User: The target is the chemotaxis protein CheW from Alphaproteobacteria.

Target sequence: MTASDEQHIHTSENTREYVTFEIADQLFGIEVTSIHDVFQPHSLTTVPMAPPEVKGVLNLRGRIVTAIDARERLGMPKPEDKNHQDMAIGVELGNESYGLIIDRVGEVLRLDTSDREALPSNIDPVWQSVSHGIYRLEGQLLIILDIEKMLNISTESARAA

Starting minibinder: SYRGWLVEFFEMALASAQDPEIRAFIKSLIREAKNYPDEGLATEEGIRRFFQRQAGKIDPYFLPLLREALKYYLKFFRAKVAAQ

Folding the sequences together gives this model.
């Protein structure tokens, strides 16, 4: 037991903590330091001319939050389960509040960055453009997302033009 | 009309809004748009001035929504202009 040594060494050099979550049975993660809240989205207001990935805006306990549909952002099919209930991960970027709409939230994992690998080359270019890499967990892959790129719809539109 | 385009945009957002505070805010933007000179909305610079005017007199709580509205209204405006 090396508790006193752990007090002097923070884990930022070789390990990072990720909140994991699922979208269409695929496991994803984003750094825990990017997250301010986890909630159920409701009462969305759609915004005309927004890309499909922008599901709308909502009022979260006195804050206006822009909801980004992760399934639409990643080109994934709609949920088939009639009892499906969305969850959202709250993120603050440049004084703006966002909610990344996901299927379900998972565990927080602490992982060694030396184990992080590049995405396989056959993965959808959109996924590659918004990812930091992968971790191979028992029985599944964990894809690490770059939350800023995930939420930045206008940059993707400019590239397409 | 340019004013008509802005009102149309806000009315589409209002149609989907359920939150009372968001609804009231969009309605206030519609009123402001209807009372604004049409020529003041004919350019992107003029549109930004309209939105800046709203930003200076609204509850800061709504500033994020106003920023989103400006971003996507400029896309709407450009599409309308391109269609002419």

All structures and binding effects discussed here are computed rather than measured. What does S16→W do in the binder's first helix?

Advisor: Predicted affinity decreases. Binder S16 hydrogen-bonds to both the backbone and side chain of target T46, whereas the variant has no reliable bound model. Losing those bonds may be more than this interface can absorb. The starting design remains the parent sequence, the best so far and the basis for the next variant.

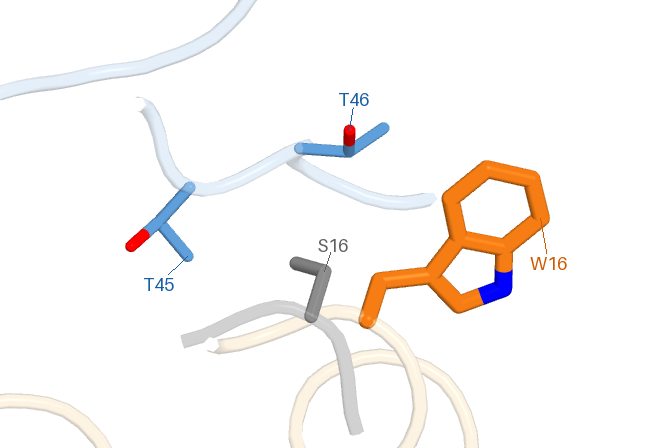
S16→W near target T45 and T46, with the old side chain gray, the new one orange and target residues blue. The close-ups each come from a single predicted structure, whose polar contacts are dashed; the text follows the consensus of the predictions, so the two can differ.

User: What about A17→N, in the adjoining loop?

Advisor: It underperforms in silico. Binder A17 rests against target T45, and with asparagine the binder cannot be placed with confidence. A larger, polar side chain may fit this close contact poorly.

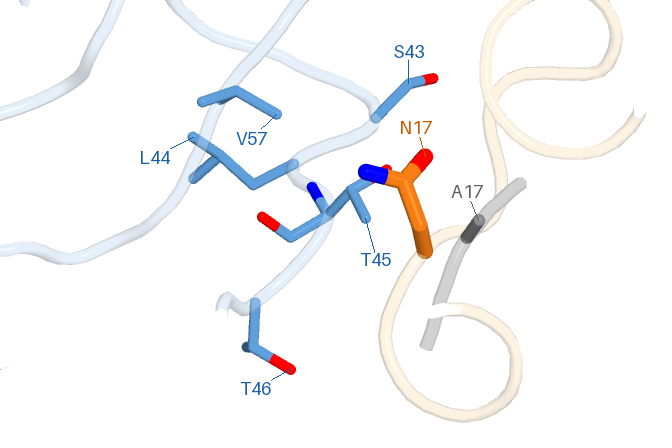
A17→N overlaid on the parent's pose, near target L44, T45 and T46.

User: How does S16→L fare?

Advisor: This substitution is computed to be unfavorable, and the binding arrangement becomes uncertain. Like tryptophan, leucine lacks the hydroxyl that bonds to target T46, again suggesting that this parent sequence relies on those bonds.

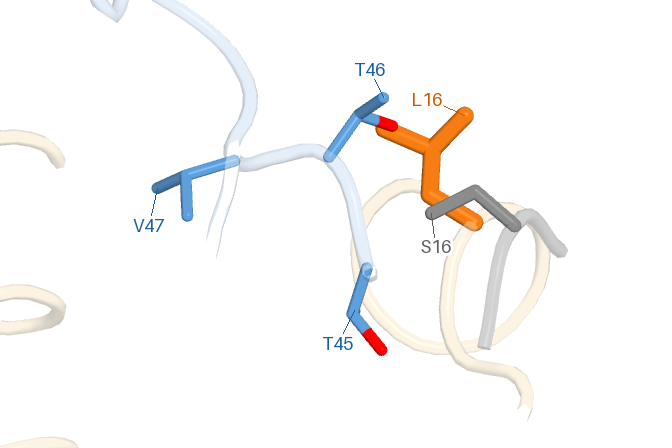
S16→L overlaid on the parent's pose, with target T45, T46 and V47.

User: And M12→V, in helix 1?

Advisor: The variant is less likely to bind, by the model. Binder M12 lies against target P48, and valine yields no dependable complex. Its short, branched side chain may fail to reach the proline, and it is also less suited to a helix.

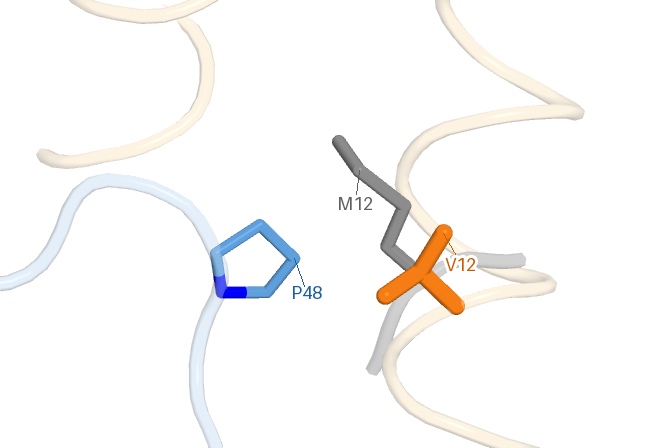
M12→V beside target P48.

User: What happens with F76→Y in helix 5?

Advisor: Predicted affinity is essentially unchanged. Either ring contacts target M49, so the added hydroxyl appears to contribute little. The parent sequence keeps F76.

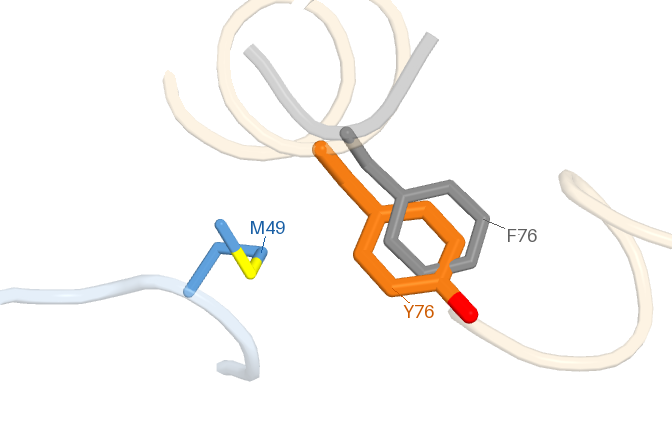
F76→Y beside target M49.

User: What does A17→L do?

Advisor: It is expected to reduce affinity. Alanine's contact with target T45 gives way to an uncertain pose. Since polar asparagine and nonpolar leucine both do worse here, size is a likelier cause than polarity.

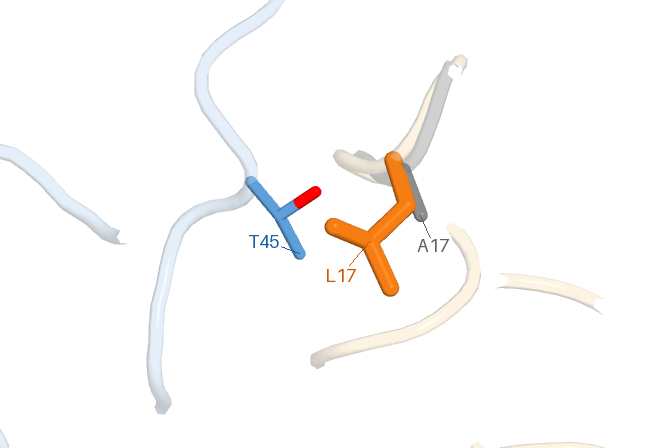
A17→L overlaid on the parent's pose, next to target T45.

User: How about L65→I/R67→V in helix 5?

Advisor: The pair underperforms in silico. Binder L65 sits against target V57, while R67 only grazes target N95 and E96. The variant has no trustworthy placement. Both new residues branch close to the backbone, which could disturb the helix or its packing, but their effects cannot be separated.

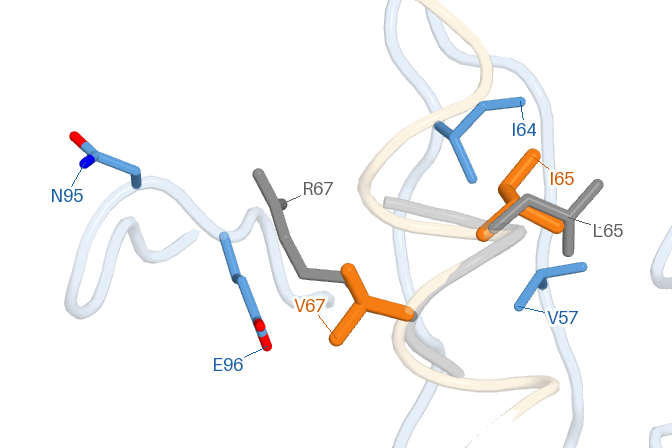
L65→I/R67→V overlaid on the parent's pose, with target V57, I64, N95 and E96.

User: And I22→W in helix 2?

Advisor: Predicted affinity falls. Binder I22 nestles among target T45, L58 and I64, and no convincing complex emerges with tryptophan. Its rigid double ring is probably too bulky for this largely nonpolar patch. The parent sequence is still the starting design.

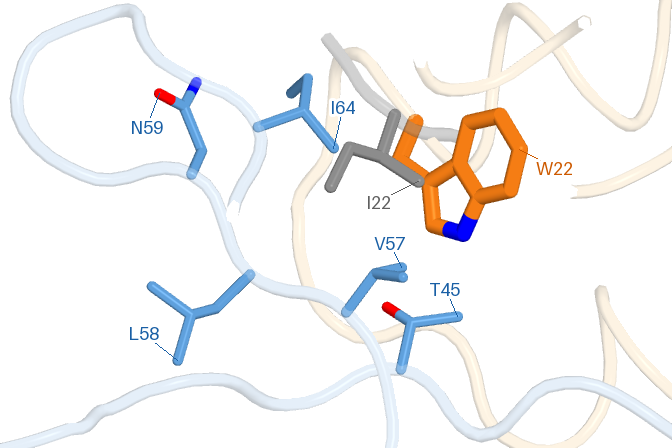
I22→W among target T45, L58 and I64.

User: What does E68→L do in helix 5?

Advisor: It outperforms the parent sequence in silico by a large margin. Binder E68 sits near target E96, bringing like charges together, whereas leucine makes nonpolar contact with target V47. The gain plausibly combines relief from repulsion with better packing. E68→L is carried forward.

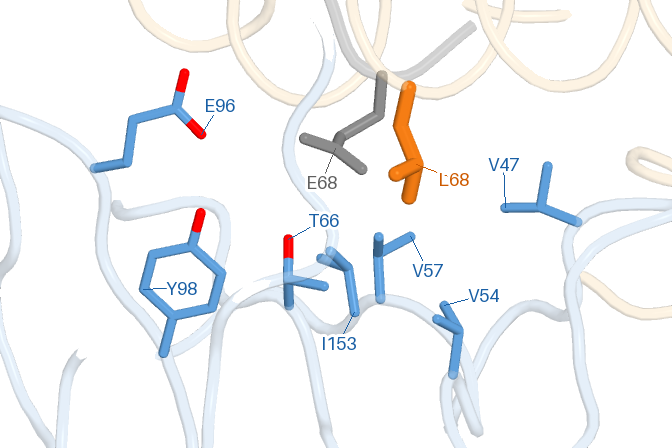
E68→L with target V47, T66 and E96.

User: From there, what about L68→F?

Advisor: It performs about equally in silico. Phenylalanine keeps the contact with target V47 and also reaches V54, G56, V57 and T66. Elsewhere, binder F9 gains contact with target V47 and binder F76 with P48, while binder A13 and S16 lose their packing against target P48 and T46, respectively. These shifts may offset one another. L68 stays.

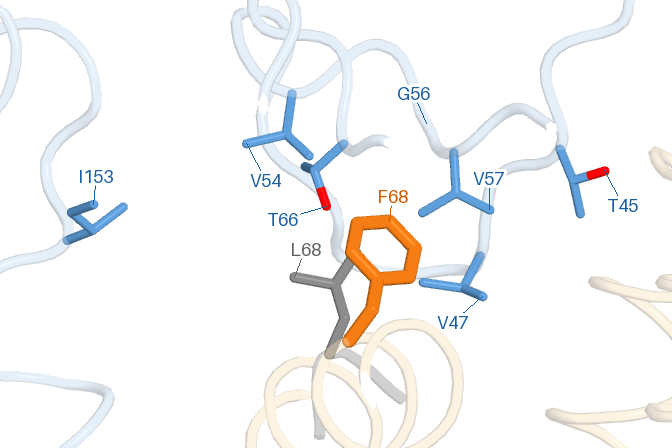
L68→F among target V47, V54, G56, V57 and T66.

User: How does F9→Y/A69→L fare?

Advisor: This pair is expected to enhance affinity. In binder helix 1, Y9 preserves the ring contact with target P48 and adds a hydrogen bond to its backbone. In helix 5, A69 has no consistent target contact, and L69 just brushes target V47. The new bond is a plausible contributor, but neither substitution is tested alone. Both enter the parent sequence.

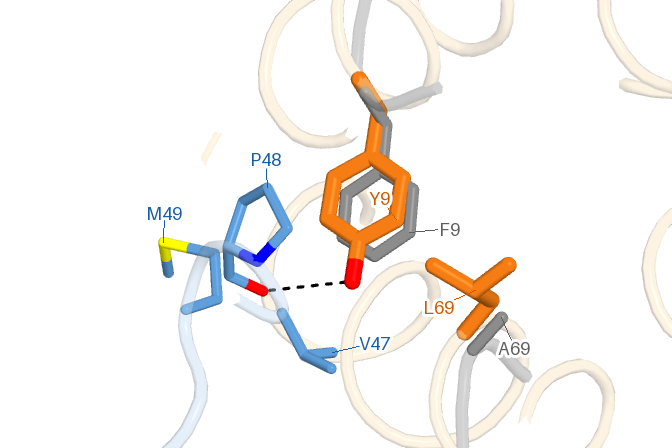
F9→Y/A69→L with target V47, P48 and M49.

User: What about I22→M?

Advisor: The substitution is computed to be roughly neutral. Methionine still meets target L58 and I64 but no longer T45, and binder D19 loses its hydrogen bond to target N59. A flexible nonpolar chain seems to be accommodated here. The parent sequence retains I22.

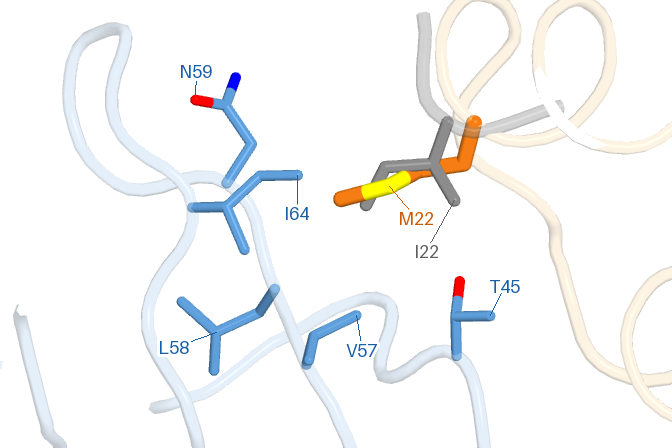
I22→M near target T45, L58, N59 and I64.

User: And A13→M/Y72→I?

Advisor: Binding becomes less likely, by the model. In binder helix 1, M13 keeps alanine's contact with target P48 and adds T45. In helix 5, I72 still meets target M49, A50 and P51 but lacks tyrosine's reach to V47. Binder L68 also loses contact with target V47, and binder K75 loses its packing and backbone hydrogen bond with target M49. Poorer coverage of V47 may explain the decline, though either substitution could be responsible. Neither is kept.

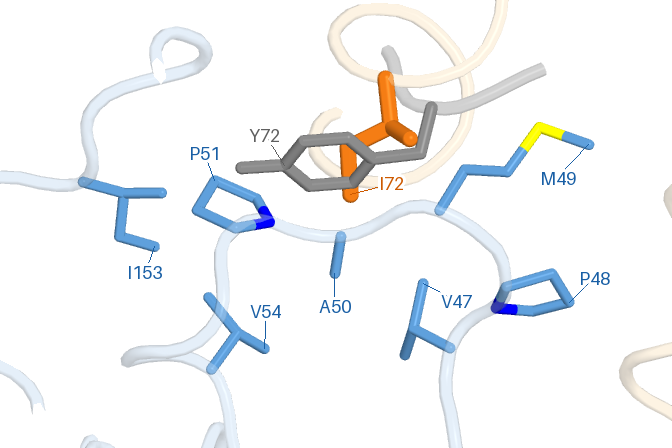
Y72→I with target V47, M49, A50 and P51.

User: What does W5→D/E21→D do?

Advisor: Predicted affinity stays about level. Binder position 5, in helix 1, has no persistent target contact with either residue. In helix 2, the shorter D21 loses glutamate's hydrogen bond to target N59, and binder K75 again loses its contacts with target M49. Those interactions appear dispensable in this variant. The parent sequence is unchanged.

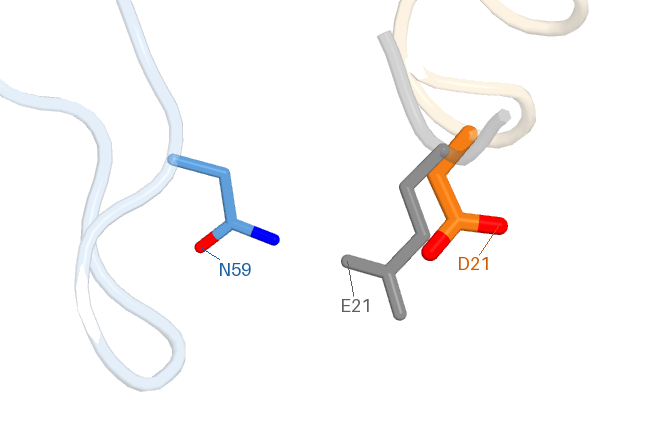
E21→D beside target N59.

User: How about S16→Y/Y61→F?

Advisor: The variant roughly matches the parent sequence in silico and is not carried forward. Binder Y16 touches target T46 without serine's hydrogen bonds. In helix 5, F61 keeps tyrosine's contacts with target G62, R63 and I64 and adds packing against N59. Serine is therefore not always required at position 16. The improved parent may tolerate its loss, or packing by either new ring may compensate.

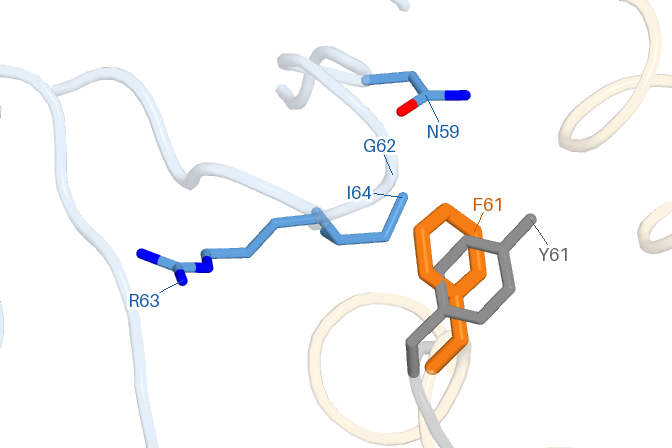
Y61→F with target N59, G62, R63 and I64.

User: And Y61→M?

Advisor: Predicted affinity increases. Binder M61 retains the contacts with target G62 and I64 and gives up the one with R63. Flexible methionine may settle against I64 more comfortably, but the contacts alone do not explain the gain. This variant becomes the parent sequence.

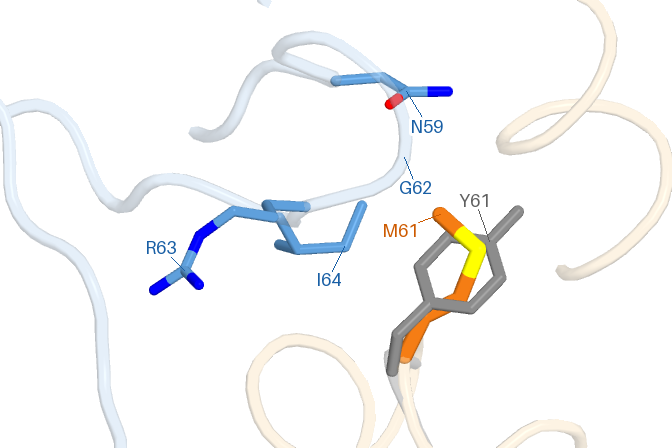
Y61→M near target N59, G62, R63 and I64.

User: Which design ranks highest overall?

Advisor: The one carrying F9→Y/Y61→M/E68→L/A69→L, which far outperforms the starting design in silico.

Its sequence: SYRGWLVEYFEMALASAQDPEIRAFIKSLIREAKNYPDEGLATEEGIRRFFQRQAGKIDPMFLPLLRLLLKYYLKFFRAKVAAQ

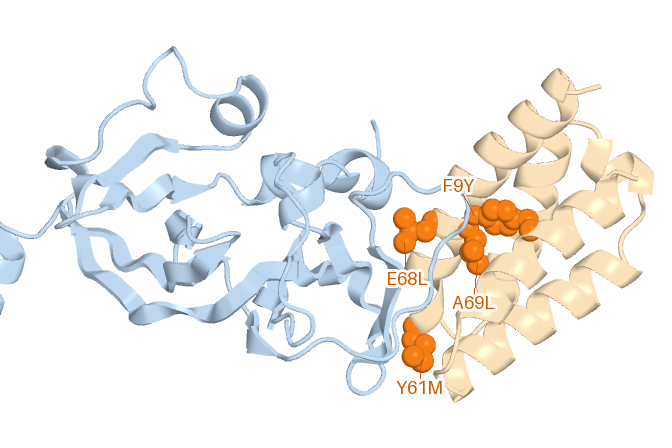
The whole final complex, with the target pale blue, the binder pale orange and side chains that differ from the start as orange spheres.

User: What does this target want from a binder?

Advisor: The predictions favor nonpolar coverage of the target's T45 to P51 loop and nearby strands, supported by hydrogen bonds to the loop's backbone. The clearest preference is at binder position 68, for leucine or phenylalanine against target V47 over a negative charge near target E96. Consistent with that, binder R67 and K71 form salt bridges with target E96 and E156 in the final model.

Along the loop, binder Y9, M12 and A13 meet target P48, with Y9 favored in combination with L69. Binder Y72 spans target V47 and M49 to P51, and either phenylalanine or tyrosine at 76 covers M49. On the strands, the predictions favor isoleucine or methionine at binder position 22 and methionine at 61, both against target I64, with binder L65 retained against target V57.

They also favor a small alanine at binder position 17. Serine is the safer choice at 16, where tryptophan and leucine do worse in the starting design, although tyrosine is tolerated alongside F61 in a later parent. Other changes to avoid, by the model, are valine at 12, tryptophan at 22, and the pairs L65→I/R67→V and A13→M/Y72→I.